# Mutations in a nanobody modelled against a ChrR-like cupin domain-containing protein

The target was a ChrR-like cupin domain-containing protein.

Target sequence: MTTEHMRDEMVFFGLHVKDGRRWYSIDERDWRPMKIGGTVLPGFFWIPVADDENGAWSSYWMRLQPGARSLEHRHDSTELIVILDGVFTDDDGTDFLPGHTVSYPAGSRHSTSSKEGCTVLVVAHTGSTLVSQSQPTRA

Starting nanobody, numbered sequentially along the chain: DVQLQASGGGSVQAGGSLRLSCVASQNVFSGALIGWYRQVPGSQRERVALIFGTSEDYAGSVEGRFTISRDNAKNSIYLQMNNLKPEDSAVYYCRANNGPVYWGQGTQVTVSS

In silico complex, binder last:
């Protein structure tokens, strides 16, 4: 019997659900091209991970293929990046290695790259209320 | 900057229907994890519906009554709300998650008995 009358889970090959517990593992079939500002970012791929049910934060794996580099972009909120594999290089030339954790404050601007490729976990505060709140026009 | 413009809210009697729309200023819905959220003043915002690819997920309180959909050609997403109840009254927000997350400004839904 299908369960179309119940809540459907998002389908990811690396997602395992038991009694509300969600276990995420990287499955190569789940990688999606990443976009920033509607533009595909060559060599960048992502897989959604835990996403807060209230919209306050989200997380995803990100993979940079060898030679991938991003254009300078702005972070609208705080991001935490955990290096899982390979080398993640910031635009000042600093290399971050597996086990390193990097925190970027809201409003930061930078570009990133990876000469030999890397995989990271990104956890971001998605404080949506700042963008979507209606405020009276100041007179 | 990417802007998501939500519209289609309004007042309706219980049992009625509304269709919310969200139009993005850039192509941010294709390939995205897309959601609708709602918030009643004084409460936490709650996720109502998600869509990713062909997979859809709904909050139990709206299952069978709400349908999320996407029209990539119009760079738009929708929430069809049927058999509305007073407890569905809230501000509804659309959201696109490509890794980077973009929120709409919200549209008010008011359901009276």
């Amino acid at each position: 019997m299908t369960t179309e009358h119940m809540r459907d889970e998002m389908v990811f090959f690396g997602l395992h659900v038991k009694d509300g517990r969600r276990w995420y593992s990287i499955d190569e079939r789940d990688w999606r091209p990443m976009k920033i500002g509607g533009t595909v970012l060559p060599g960048f791929f992502w897989i959604p991970v835990a996403d807060d049910e209230n919209g306050a934060w989200s997380s995803y794996w990100m993979r940079l293929q060898p030679g991938a580099r991003s254009l300078e972009h702005r972070h609208d909120s705080t991001e935490l990046i955990v290096i899982l594999d390979g080398v993640f290089t910031d635009d000042d030339g600093t290399d971050f290695l597996p086990g390193h954790t990097v925190s970027y404050p809201a409003g930061s601007r930078h570009s990133t790259s990876s000469k030999e490729g890397c995989t990271v976990l990104v956890v971001a505060h998605t404080g949506s209320t700042l963008v979507s709140q209606s405020q009276p026009t100041r007179a | 900057d990417v802007q998501l413009q939500a519209s289609g809210g309004g007042s309706v009697q219980a049992g009625g229907s509304l269709r919310l729309s969200c139009v993005a200023s850039q192509n941010v819905f294709s390939g995205a994890l897309i959601g609708w959220y709602r918030q009643v003043p004084g409460s936490q915002r709650e996720r109502v519906a998600l869509i990713f690819g062909t997979s859809e997920d709904y909050a139990g309180s709206v299952e069978g009554r709400f349908t999320i959909s996407r029209d990539n050609a119009k760079n738009s997403i929708y929430l069809q709300m049927n058999n509305l109840k007073p407890e569905d009254s809230a501000v509804y927000y659309c959201r696109a998650n490509n890794g980077p997350v973009y929120w709409g400004q919200g549209t008010q839904v008011t359901v009276s008995s």

All structures and binding effects were computed predictions, not measurements.

Step 1. Binder Asp57, which had no stable target contact, was mutated to Asn, and Asn98, which grazed target Met34, Lys35 and Trp46, to Thr. With both in place, the binder was predicted to outbind the starting design and became the incumbent. Asn57 brushed target Asp8, Thr98 kept the same light contacts, and binder Gln26 and Val28 gained contacts with target Gly38 and Gly37, respectively. The benefit may have been indirect and could not be assigned to either mutation.

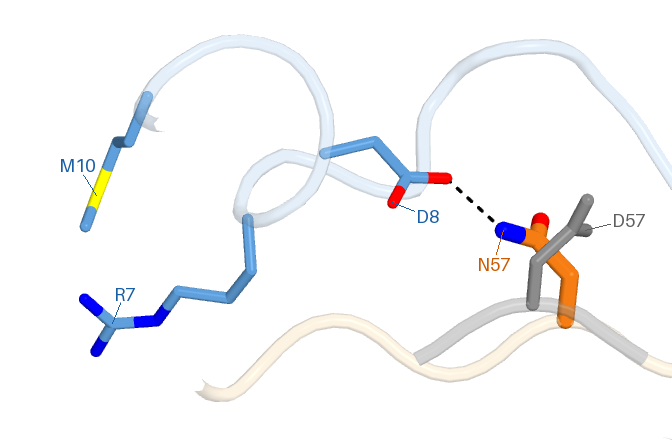
Binder Asp57 (gray) to Asn (orange), with target Arg7, Asp8 and Met10 (blue). Here and below, any dashes link polar atoms that lie close in one sampled model; the text follows the consensus of the predictions, so the two can differ.

Step 2. Binder Glu56, without a steady contact, was mutated to Thr, and Pro100, which rested on target Met34, to Ser. The variant probably bound worse, according to the prediction, and was dropped. The pose shifted, Thr56 found no partner, and Ser100 only skimmed target Lys35 and Ile36. Losing proline's rigid, nonpolar ring may have loosened CDR3.

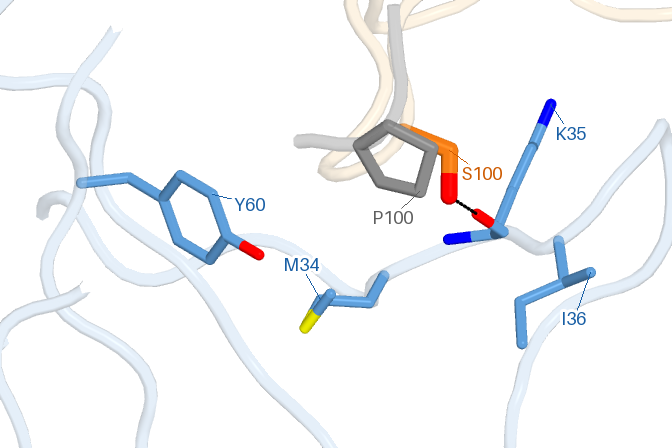
Binder Pro100 to Ser, with target Met34, Lys35, Ile36 and Tyr60.

Step 3. In CDR1, Asn27, which made a backbone hydrogen bond to target Lys35, was mutated to Val. Had the binder taken this on, the expected result would have been a loss of binding, so the incumbent stayed. Val27 merely grazed target Gly37 and Gly38, while binder Gln26, Val28 and Tyr102 lost their contacts with those glycines. Asparagine probably supported a loop shape suited to this stretch of target backbone.

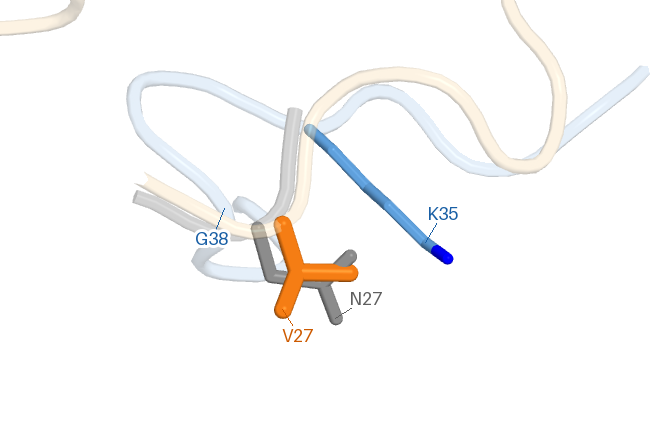
Binder Asn27 to Val, with target Lys35 and Gly38.

Step 4. In CDR3, Arg95 was mutated to Lys and Val101 to Leu. The arginine had formed a salt bridge with target Asp51 and a hydrogen bond to target Thr126, against which the valine lay. Scoring suggested far poorer binding, and the pair was rejected. The variant could not be placed reliably, so contacts offered no explanation, although lysine lacks arginine's reach and its broad hydrogen-bonding group.

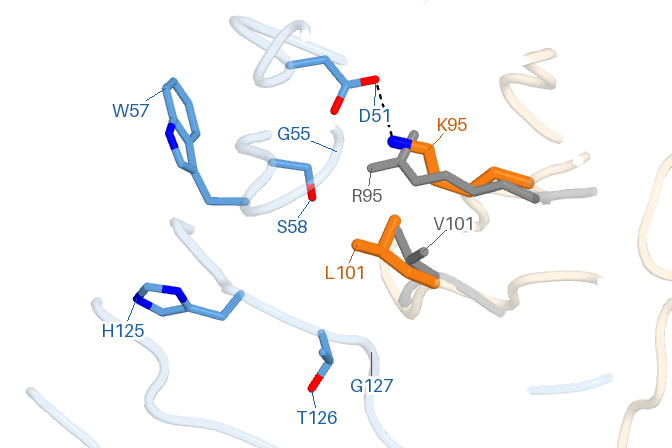
Binder Arg95 to Lys and Val101 to Leu, with target Asp51, Ser58 and Thr126.

Step 5. In CDR2, Phe52, which lay against target Val11, Phe12 and Arg32, was mutated to Trp. Predicted target engagement improved, and the variant became the incumbent. Trp52 retained target Phe12 and Arg32, gave up Val11, and reached Met10, Trp46 and Pro48. The larger ring probably covered this mostly nonpolar patch more fully.

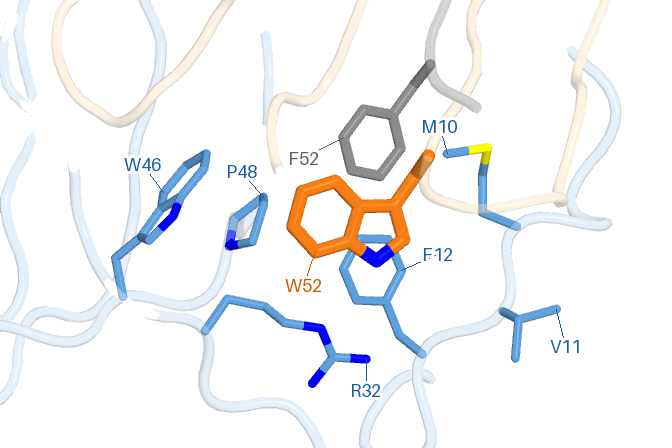
Binder Phe52 to Trp, with target Met10, Phe12, Arg32, Trp46 and Pro48.

Step 6. The binder received Leu33 to Tyr, Leu50 to Glu, Gly99 to Asp and Val101 to Thr. Leu33 had contacted target Pro48 and Asp51, and Leu50 target Met10. Gly99 had grazed target Met34, Trp46, Ser58 and Tyr60, and Val101 target Ser58. Together the changes greatly decreased predicted affinity and were discarded. No dependable pose emerged, leaving the cause unclear, though added charge or bulk beside nonpolar target residues may have contributed.

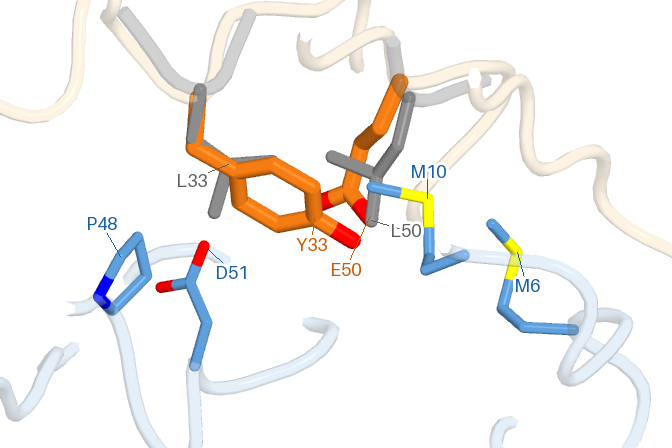
Binder Leu33 to Tyr and Leu50 to Glu, overlaid on the earlier design's pose, with target Met6, Met10, Pro48 and Asp51.

Step 7. The binder received Ser30 to Asp, Leu50 to Met, Gly53 to Asp and Asn97 to Lys. Ser30 had made a backbone hydrogen bond to target Lys35, Leu50 and Asn97 had rested on target Met10 and Trp46, respectively, and Gly53 had no regular partner. With these in place, the modelled binder appeared to outbind the incumbent and replaced it. Positions 30 and 50 kept their contacts, and Asp53 brushed target Arg32. Lys97 lay against target Trp46 and Tyr60, formed a salt bridge with Asp51, and hydrogen-bonded to Ser58 and the Ser59 backbone, while binder Arg47 lost its own bridge to Asp51. A long chain with a positive tip plausibly suited this aromatic and acidic site, but this step did not isolate it.

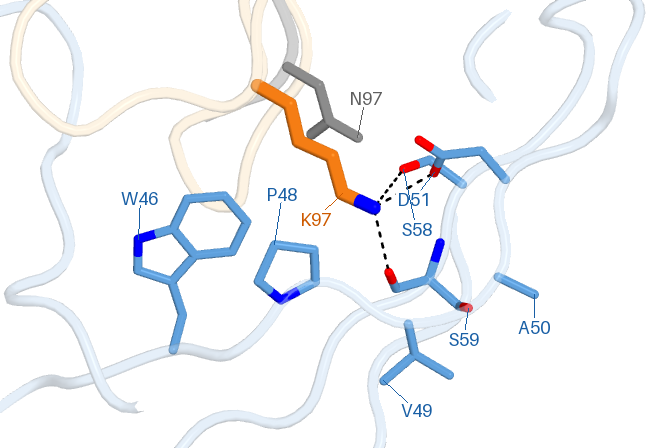
Binder Asn97 to Lys, with target Trp46, Asp51, Ser58 and Ser59.

Step 8. Binder Tyr58, in faint contact with target Met6 and Arg7, was mutated to Phe. The modelled variant probably bound about equally and was not kept. Phe58 only grazed target His5, suggesting that the hydroxyl mattered little at this edge of the interface.

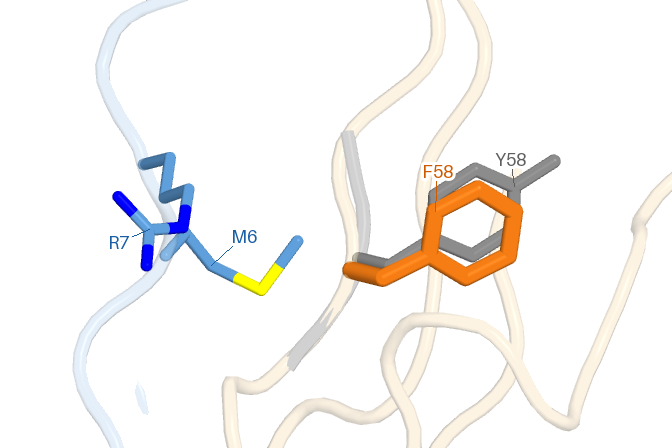
Binder Tyr58 to Phe, with target Met6 and Arg7.

Step 9. The binder received Met50 to Leu, Asn57 to Asp, Thr98 to Gly and Pro100 to Gly. The first two had touched target Met10, Thr98 had hydrogen-bonded to the target Lys35 backbone, and Pro100 had rested on target Met34 and Ile36. Adopting them would have meant a large predicted loss of binding, so the incumbent stood. In an altered pose, Leu50 and Asp57 met target Phe12, the glycines made only glancing contacts, and binder Lys97 lost its salt bridge. Two more glycines may have left CDR3 too flexible, though the effects were not separable.

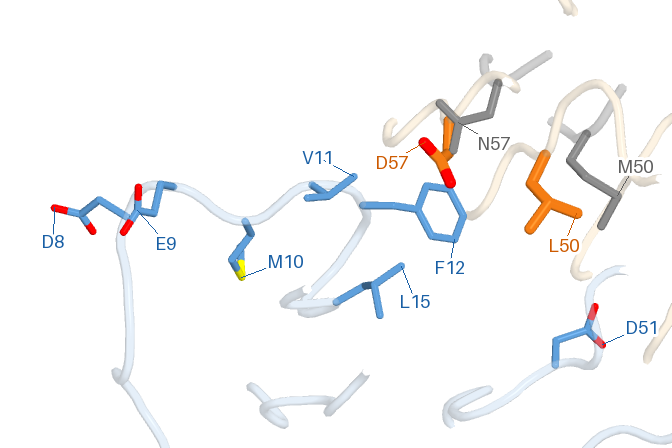
Binder Met50 to Leu and Asn57 to Asp, with target Asp8, Met10 and Phe12.

Step 10. Binder Asp30, whose backbone bonded to target Lys35, and Gly99, which skimmed target Met34, Trp46 and Tyr60, were both mutated to Gln. Scoring suggested much poorer binding, and neither was retained. Gln30 kept the backbone bond, and Gln99 made contacts including hydrogen bonds to target Gly37, Tyr60 and Ser128. However, the binder moved, and its Val2, Gln26 and Asn27 lost contacts with the target loop spanning Lys35 to Gly38. Accommodating Gln99 may have cost more than it gained locally.

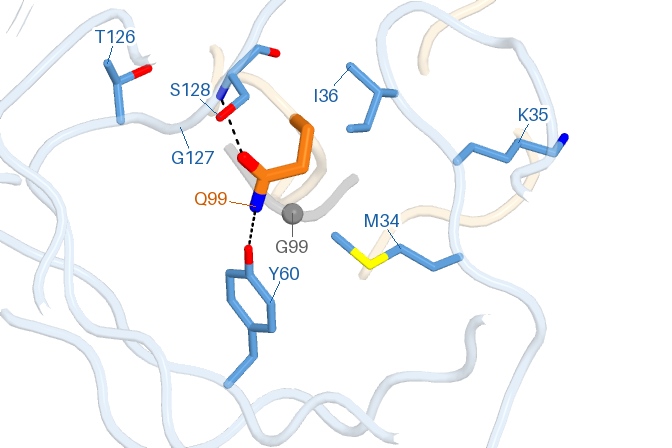
Binder Gly99 to Gln, with the earlier binder overlaid on the new pose, near target Met34, Ile36, Tyr60 and Ser128.

Step 11. Binder Trp52, which covered target Phe12, Arg32, Trp46 and Pro48, was mutated to Val, and Gly99, lightly touching target Met34, Trp46 and Tyr60, to Met. Predicted engagement was sharply reduced, and the incumbent remained. Val52 reached only target Val11 and Phe12, while Met99 pressed against target Met34, Ile36 and Tyr60. The pose changed and CDR1 lost its backbone bonds to target Lys35. Either the missing ring or the added bulk could have been responsible.

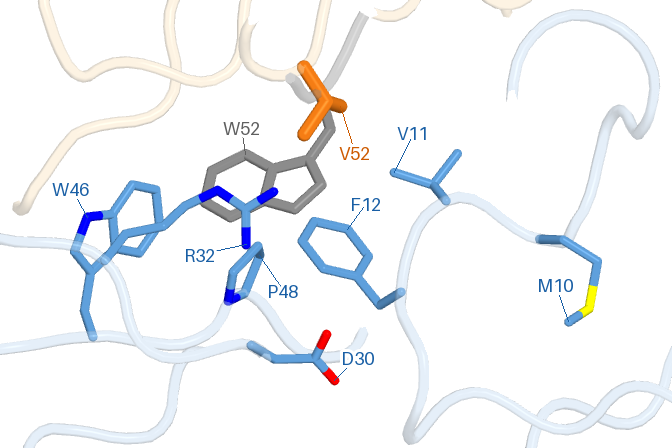
Binder Trp52 to Val, with target Val11, Phe12, Arg32, Trp46 and Pro48.

Step 12. Binder Gly99, with the same light contacts, was mutated alone to Arg. The change greatly decreased computed affinity and was rejected. Arg99 lay against target Met34 and Tyr60 and hydrogen-bonded to His73, but the pose shifted and binder Val2, Gln26 and Asn27 again lost contacts. Every variant replacing Gly99 had fared badly, whatever the charge, suggesting a need for glycine's small size or backbone freedom.

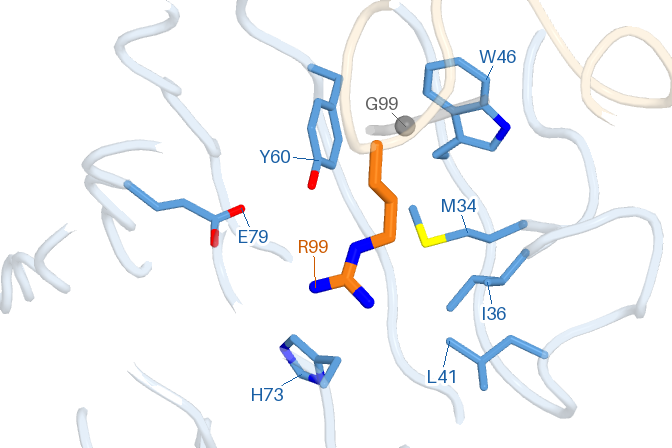
Binder Gly99 to Arg, with target Met34, Trp46, Tyr60 and His73.

Step 13. Binder Lys97, which engaged target Trp46, Asp51, Ser58, Ser59 and Tyr60, was mutated to Ile. With isoleucine in place, the binder was predicted to underperform the incumbent and was set aside. The pose moved, and Ile97 kept only target Trp46. Nonpolar contact evidently could not replace lysine's salt bridge and hydrogen bonds.

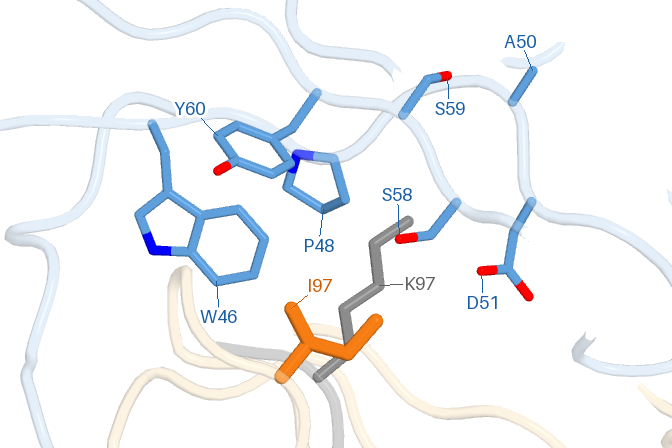
Binder Lys97 to Ile, with target Trp46, Asp51, Ser58, Ser59 and Tyr60.

Step 14. Binder Asn57, resting on target Met10, was mutated to Thr, and Tyr102, hydrogen-bonded to the target Gly37 backbone, to Leu. The variant was expected to bind about equally and was not adopted. Thr57 spread across target Asp8, Glu9 and Met10, whereas Leu102 lost the hydrogen bond. A gain and a loss may have cancelled, or both may have been minor.

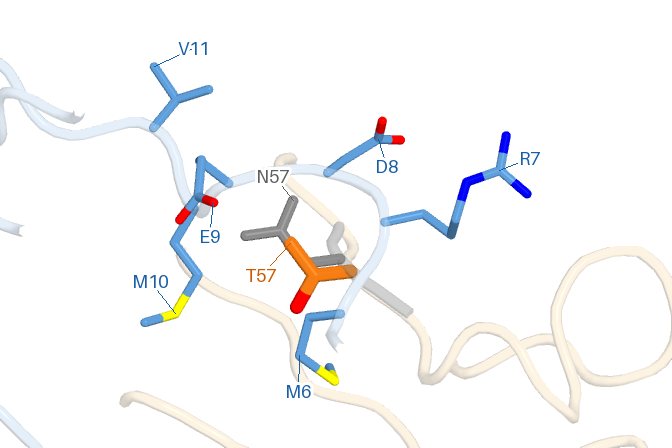
Binder Asn57 to Thr, with target Asp8, Glu9 and Met10.

Step 15. Binder Gly31, which grazed target Trp46, was mutated to Leu, and Tyr58, which grazed target Met6 and Arg7, to Arg. Taking on both would have left predicted binding about the same, so the incumbent stayed. Leu31 contacted target Arg32 and Lys35, with a backbone hydrogen bond to the former, and Arg58 found no lasting partner. Binder Asp30 traded its backbone bond to target Lys35 for a salt bridge, so the contacts seemed rearranged without net benefit.

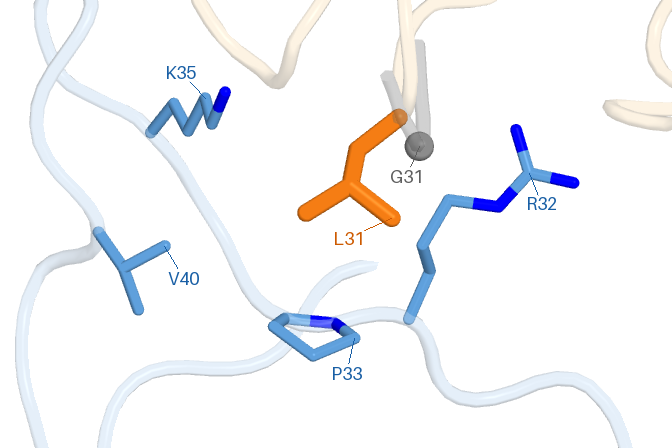
Binder Gly31 to Leu, with target Arg32, Pro33 and Lys35.

Step 16. Binder Thr98, which lay against target Lys35 and bonded to its backbone, was mutated to Val. Scoring suggested essentially unchanged binding, and threonine was kept. The similarly shaped Val98 preserved the packing and made a backbone-to-backbone hydrogen bond with Lys35, so the hydroxyl was probably dispensable.

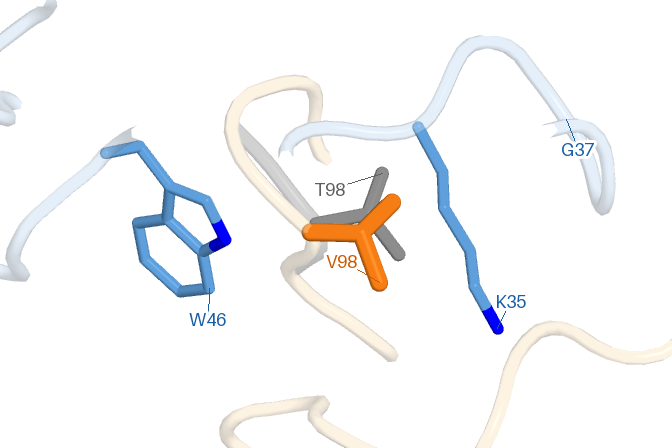
Binder Thr98 to Val, with target Lys35, Gly37 and Trp46.

Step 17. Binder Glu56, still without a stable contact, was mutated alone to Thr. Predicted engagement was comparable to that of the incumbent, which was retained. Thr56 only brushed target Asp8, Glu9 and Met10. This pointed to Pro100 to Ser as the likelier cause of the loss in step 2, although the surrounding design had since changed.

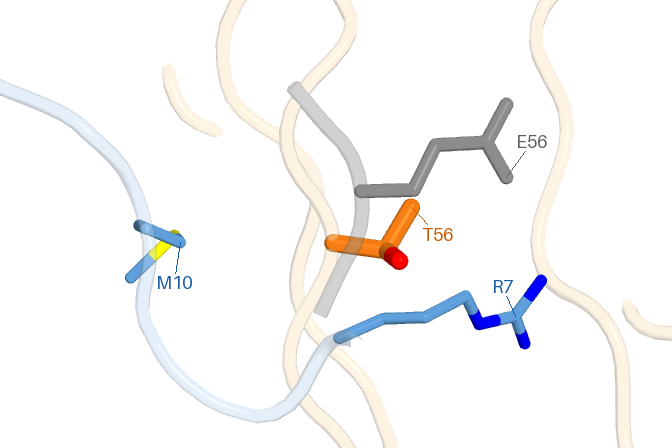
Binder Glu56 to Thr, with target Arg7 and Met10.

The best design was the one reached in step 7, carrying Ser30 to Asp, Leu50 to Met, Phe52 to Trp, Gly53 to Asp, Asp57 to Asn, Asn97 to Lys and Asn98 to Thr. It was predicted to bind far better than the start, with a confidently modelled interface.

Final sequence: DVQLQASGGGSVQAGGSLRLSCVASQNVFDGALIGWYRQVPGSQRERVAMIWDTSENYAGSVEGRFTISRDNAKNSIYLQMNNLKPEDSAVYYCRAKTGPVYWGQGTQVTVSS

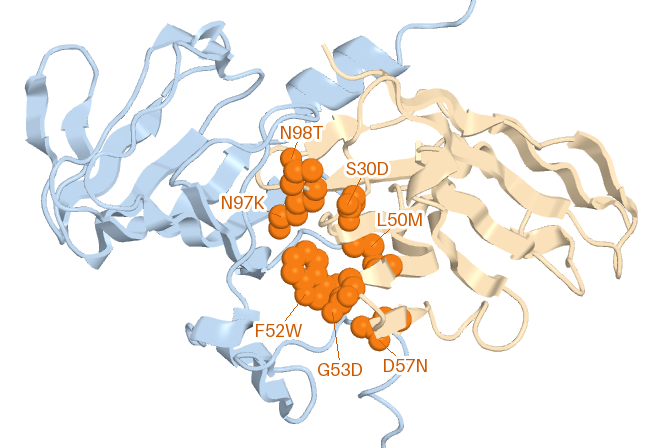
The final complex, with the target pale blue, the binder pale orange and side chains that differ from the start as orange spheres.

Against this target, the predictions favored a large aromatic residue at binder position 52, covering target Phe12, Arg32, Trp46 and Pro48, and lysine at 97, joining binder Arg95 at target Asp51. They also favored Asn27, Gly99 and probably Pro100, which appeared to keep the binder seated along the target loop from Met34 to Gly38. Threonine or valine served at binder position 98, and the mutations tried at 56 and 58 seemed to matter little. The predictions argued against long side chains at 99, even those adding contacts, against branched nonpolar replacements at 27 or 97, and against combining Arg95 to Lys with Val101 to Leu.